The target is a thioredoxin domain-containing protein from Dikarya, a major group of fungi. The site is formed mostly by helices and loops, and it offers a mix of prolines, leucines and phenylalanines alongside a few polar and charged side chains.

Target sequence: MSGLVDKLKPHKPLHEGAKVPDGTLLKEDNPEQATVDLSKIGGKYIIIGVPGAFTPPCSSHVPGFVEQASQFAEKGIKGIYVVGVNDQFTMAAWKEKLGADKAENVHFLADDTNSFTKQAGMDFDATGLLGGVRSQRYAAIVEDGTVKSVWVEDQAPSVTVTSADNVLKAL

The starting design, a 79-residue minibinder: HLPDLAALSDDELFALRDRLIERYADDRAAWKFEDQYESFAAQYDYYKKRGSGKAAAARERLIALIERFYDEVVLPRLQ

This is the structural model for those sequences.
Amino acid sequence: MSGLVDKLKPHKPLHEGAKVPDGTLLKEDNPEQATVDLSKIGGKYIIIGVPGAFTPPCSSHVPGFVEQASQFAEKGIKGIYVVGVNDQFTMAAWKEKLGADKAENVHFLADDTNSFTKQAGMDFDATGLLGGVRSQRYAAIVEDGTVKSVWVEDQAPSVTVTSADNVLKAL
Amino acid sequence: HLPDLAALSDDELFALRDRLIERYADDRAAWKFEDQYESFAAQYDYYKKRGSGKAAAARERLIALIERFYDEVVLPRLQ
């Protein structure tokens, strides 16, 4: 009974000074997977939350980060982590379709259980648009597990404040 | 008219999938199906290459998804 109520409670969204969710493991690549705990990554990095791999808005959003990956690295960004509430097969196939394998510092991570995204307070009911609960579109600059900047789109299909150009300007 | 999907070859099945996605690419109703198409296709390819029985299950999920896409996206637009 109490477990159901806890599932319904909203989590506070990522904000400046927030800690990245601890102990939520994200899946990179195939079923023999590397698991990634974003709370344990040292240095300065970027998290990009996307509502759905392969959709037109997400496929227009992410390439800017892939194309400018070296420019982000020059600004001290050690990694760019694209996170979607999708399975690892989807995220890996999407990375390949976008040609993102060439950018070694850009990672595509599956939050297939919605555990990271829910704890980050960044999930939303996308049933009408995408058939289920998904991630809001957001970009966060994180240092040693602490959020330094975060941008969230008002509408999931929009790419405005979360664009690679906008995030790079803040660095 | 949707053919018997279980009778199609892999090439025919994936070509049909691609045509449906392309034909409805600008329709937001199709967005909720696209990542699932890619998931089941990627799973099928992965398990097929490894000789796993899970490949057949992935193919069946892909077939079921194409049938739902047809019912929910294609048929309403043919009226």

The binder meets the target with its second helix. Toward one end, binder W31 rests against target P56, P57 and L129. In the middle, binder D35 and S39 make polar contacts with target N86, D87 and R134. Further along, binder A42, Q43, Y46 and Y47 gather around target F89.

All structures and binding effects described here are computed, not measured in the lab. Each step makes a mutation in the parent, meaning the best design so far, and compares the two.

## Step 1: E34F

With E34F, the design is expected to be a stronger binder. The original glutamate, on helix 2, lies against target F54, while the phenylalanine settles against target P56. Binder R28 also picks up a contact with target L129. Aromatic rings often stack well on proline, which plausibly explains the gain. This variant becomes the parent.

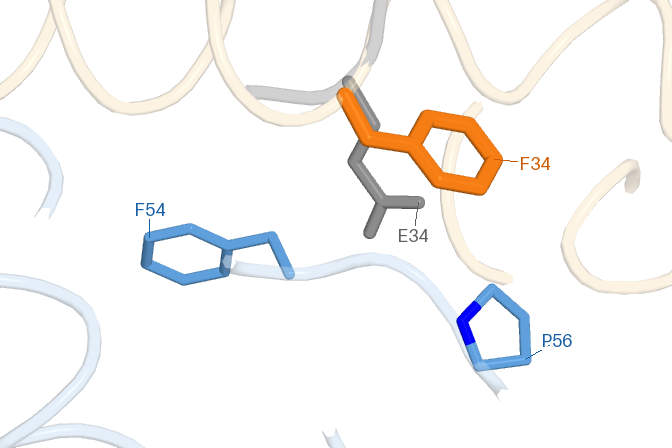
E34F beside target F54 and P56, with the old side chain in gray, the new one in orange and target residues in blue. Each close-up shows one of several predicted models, with close polar atoms joined by dashes; the text goes by what most predictions agree on, which may be fewer bonds.

## Step 2: S39Y

S39Y is predicted to destabilize the complex severely. In the parent, this serine in the middle of helix 2 hydrogen-bonds to target D87. The tyrosine variant cannot be placed reliably on the target, so its contacts are unknown, but the ring is probably too bulky for a spot that suits a small hydroxyl side chain. The serine stays.

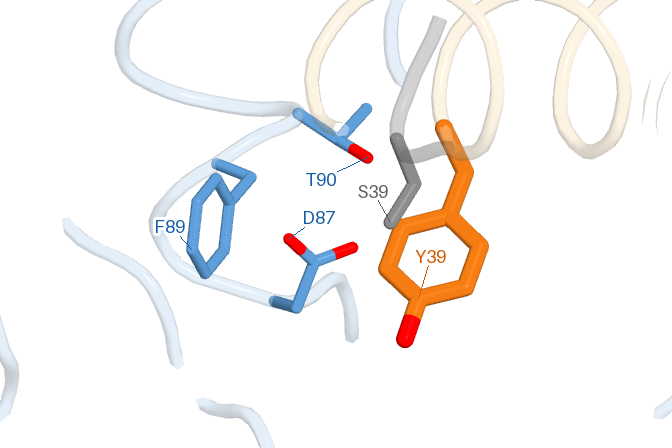
S39Y with target D87, F89 and T90.

## Step 3: D35W

D35W leaves predicted binding about the same. The aspartate, on helix 2, forms a hydrogen bond with target N86 and a salt bridge with target R134. Tryptophan gives up both and hydrogen-bonds to the backbone of target L130 instead. The new interaction may offset the loss, but with no net gain the parent keeps D35.

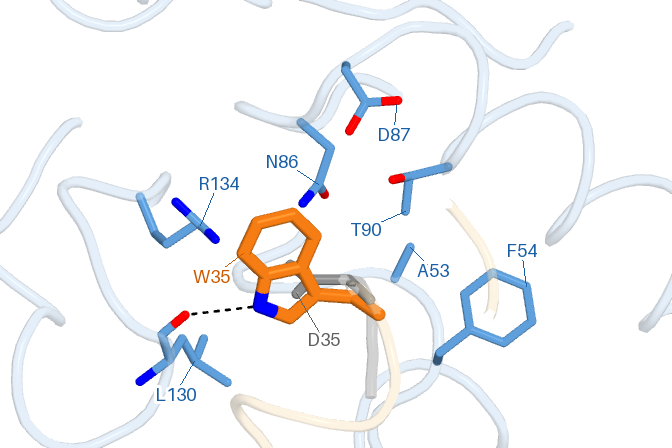
D35W among target residues including N86, L130 and R134.

## Step 4: D35E

At the same position, D35E is expected to give a weaker binder. Glutamate preserves the hydrogen bond to target N86 and the salt bridge to R134, and adds contact with target G52, so the contacts alone do not explain the drop. Perhaps the longer side chain must strain to reach the same partners, whereas tryptophan finds a different one. A chemically conservative swap can cost more than a drastic one, and D35 again remains.

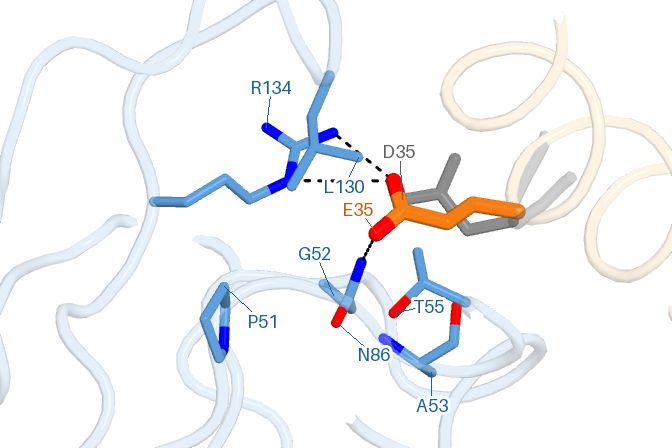
D35E with nearby target residues, including G52, N86 and R134.

## Step 5: A25R

A25R has little effect on the predicted stability of the complex. The alanine sits in the binder loop before helix 2 and only grazes target P56. Arginine brushes target P56 and S59 without settling against either, so its extra length seems to add little. The mutation is not carried forward.

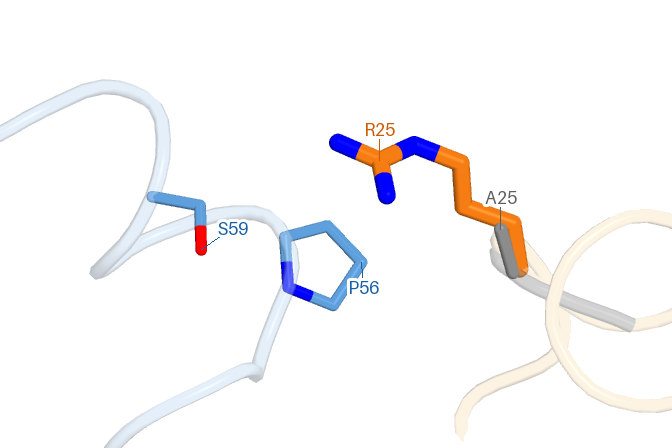
A25R near target P56 and S59.

## Step 6: R28V

The R28V variant is expected to bind about as well as the parent. The arginine, early in helix 2, leans on target L129 and P157, while the shorter valine just reaches L129. Those arginine contacts appear to contribute little, a reminder that touching the target does not make a residue essential. The parent is unchanged.

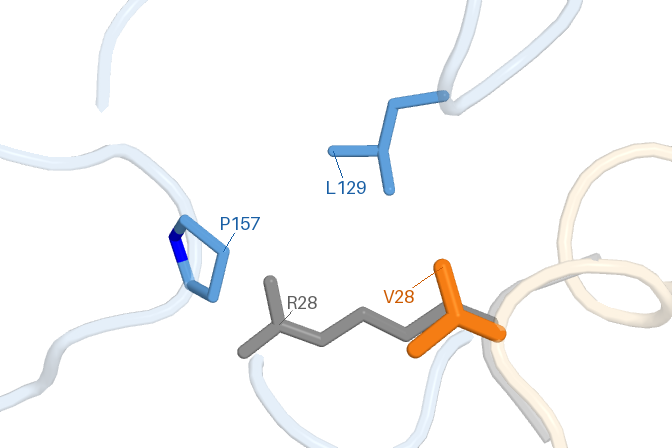
R28V with target L129 and P157.

## Step 7: E38D

Shortening an acidic side chain on helix 2 with E38D is predicted to destabilize the complex. Both residues lie against target F54, but further along the helix, binder Y47 loses contact with target F89. Aspartate has one less methylene to offer the F54 ring, and the helix may shift to compensate. E38 is retained.

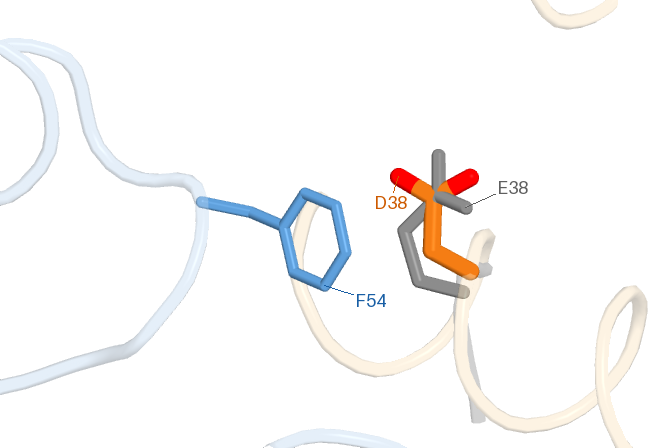
E38D next to target F54.

## Step 8: A25Y

Back in the loop, A25Y is predicted to stabilize the complex. Where alanine only skims target P56, tyrosine packs against it, joining binder W31 and F34 around that proline. Since arginine makes no real difference here, the benefit probably comes from the flat aromatic face more than from size alone. The new parent carries A25Y+E34F.

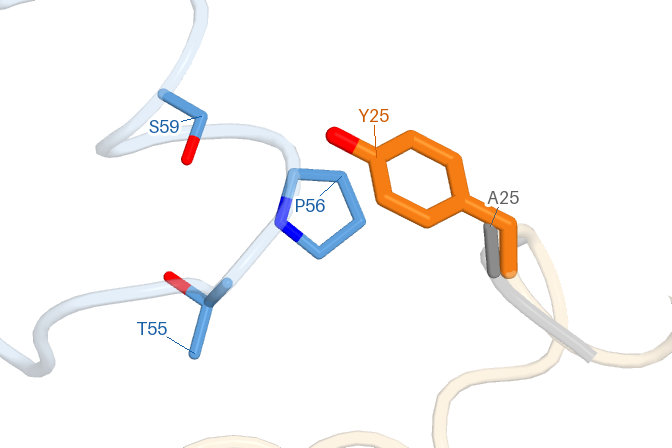
A25Y with target T55, P56 and S59.

## Step 9: W31V

The W31V variant is expected to be a far weaker binder. The tryptophan on helix 2 spans target P56, P57 and L129, and with valine in its place no dependable bound structure emerges. Valine is hydrophobic too, but it is likely much too small to cover the surface beneath the broad indole ring. W31 stays.

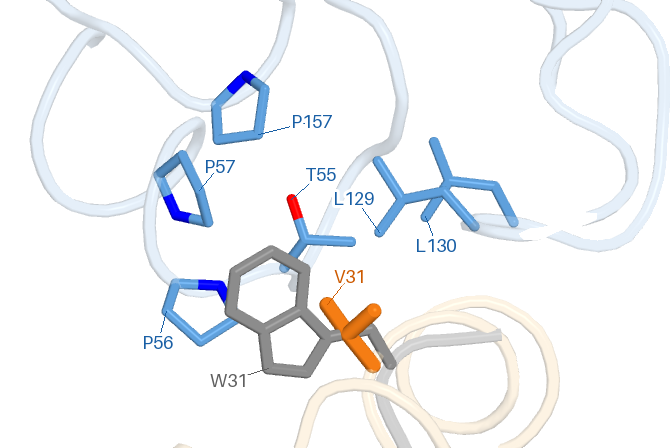
W31V laid onto the parent's pose, with target residues including P56, P57 and L129.

## Step 10: K54R

On binder helix 3, K54R makes no appreciable difference to predicted binding. Neither lysine nor arginine keeps up any contact with the target, and the positive charge is preserved, so the interface presumably has little to respond to. The parent keeps its lysine.

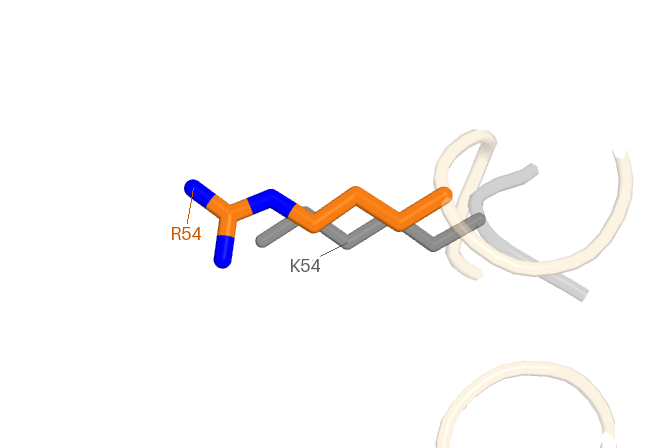
K54R on the binder, with no target residue close enough to draw.

## Step 11: K32T

A weaker binder is expected from K32T, on helix 2. Lysine lies against target L130. Threonine keeps that contact and adds hydrogen bonds to the backbone of target L130 and G131, so the contacts offer no clear reason for the loss. One possibility is that lysine's long carbon chain covers the leucine better, while the new hydrogen bonds merely replace those made with water. K32 remains.

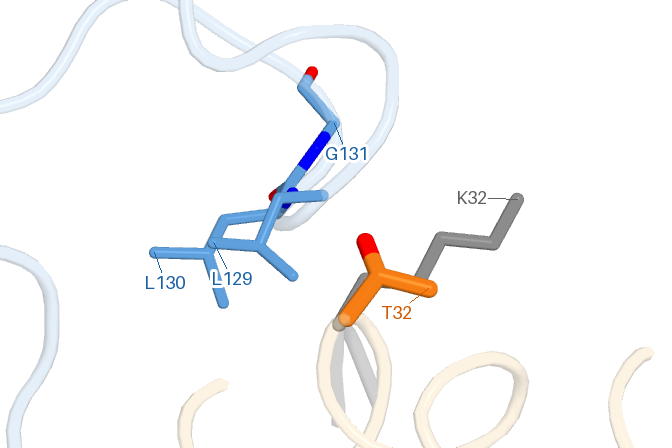
K32T beside target L129, L130 and G131.

## Step 12: S39D

S39D is predicted to destabilize the complex greatly. Serine hydrogen-bonds to target D87, whereas the aspartate variant has no trustworthy placement on the target. In the parent's arrangement it would bring one negative charge up to another. Together with the tyrosine result, this suggests that the position tolerates neither bulk nor an acid, and the serine is kept.

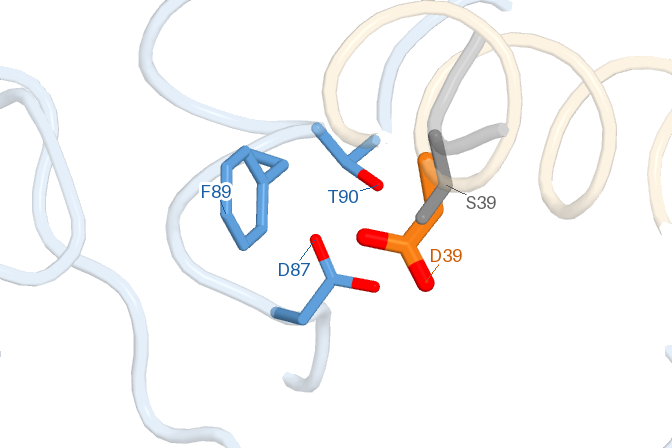
S39D superimposed on the parent's pose, with target D87, F89 and T90.

## Step 13: F34N

F34N yields what is expected to be a weaker binder. Phenylalanine rests on target P56, while asparagine lies against target F54 and hydrogen-bonds to its backbone. Binder Y47 also loses touch with target F89. Both polar residues seen here, glutamate and asparagine, contact F54 and trail phenylalanine, which supports the idea that a ring on P56 is worth more. F34 stays.

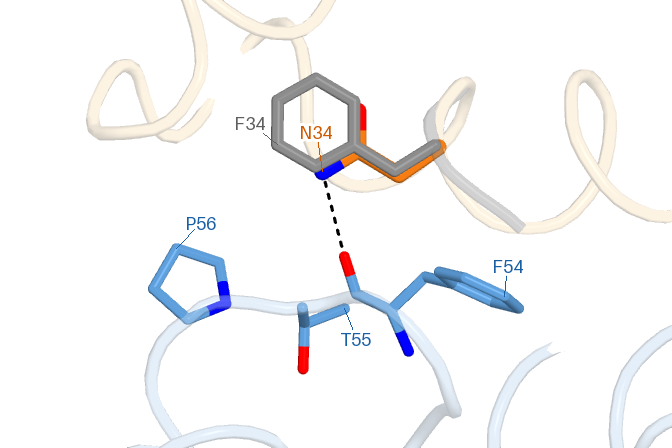
F34N with target F54, T55 and P56.

## Step 14: Y25K

Replacing the loop tyrosine through Y25K is predicted to destabilize the complex. Tyrosine sits against target P56, but lysine makes only glancing contact, much as alanine and arginine do. A long, flexible chain apparently cannot stand in for the ring, and the parent keeps Y25.

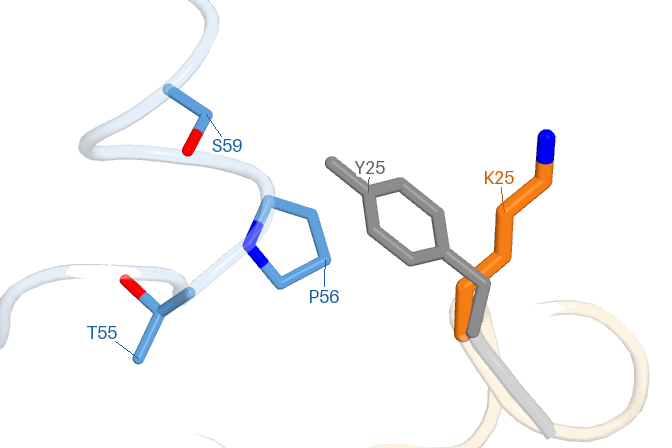
Y25K near target T55, P56 and S59.

## Step 15: Y37I

The Y37I variant is expected to be a stronger binder. Although position 37 belongs to helix 2, neither tyrosine nor isoleucine makes lasting contact with the target, so interface contacts do not explain the gain. Isoleucine might improve the binder's own packing or the way the helix is presented. The mutation is kept.

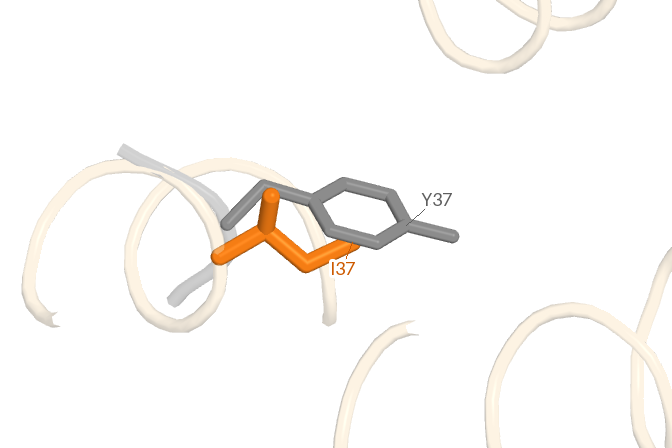
Y37I on the binder, with no target residue near enough to show.

## The best design

The best design of the series carries A25Y+E34F+Y37I. It is expected to be a far stronger binder than the starting design, and its interface is modelled with confidence.

Final sequence: HLPDLAALSDDELFALRDRLIERYYDDRAAWKFFDQIESFAAQYDYYKKRGSGKAAAARERLIALIERFYDEVVLPRLQ

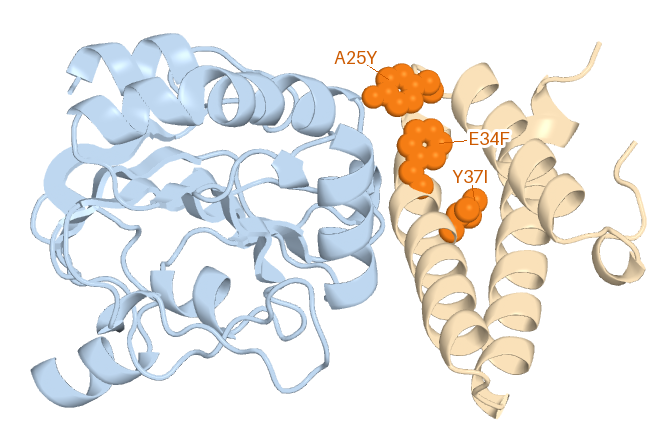
The whole final complex, with the target in pale blue, the binder in pale orange and the side chains changed by A25Y+E34F+Y37I as orange spheres.

## What this target wants from a binder

The predictions favor aromatic rings around target P56. Binder W31 appears to anchor this patch, also reaching target P57 and L129, and F34 and Y25 each add to it. Avoid shrinking position 31 to valine, placing glutamate or asparagine at 34, or trading the ring at 25 for a small or basic residue.

In the polar middle of the interface, the predictions favor serine at binder position 39, facing target D87, and heavily penalize tyrosine or aspartate there. Side-chain length also seems to matter, with aspartate preferred over glutamate at binder position 35 and the reverse at 38. The salt bridge to target R134 looks replaceable, since tryptophan at 35 does about as well. At binder position 32, lysine against target L130 is favored over threonine, despite threonine's added hydrogen bonds.

Binder A42, Q43, Y46 and Y47 surround target F89 in the final model, though no mutation tests them directly. Binder positions 28 and 54 tolerate the substitutions tried. Isoleucine is favored over tyrosine at 37, so positions that do not touch the target deserve attention too.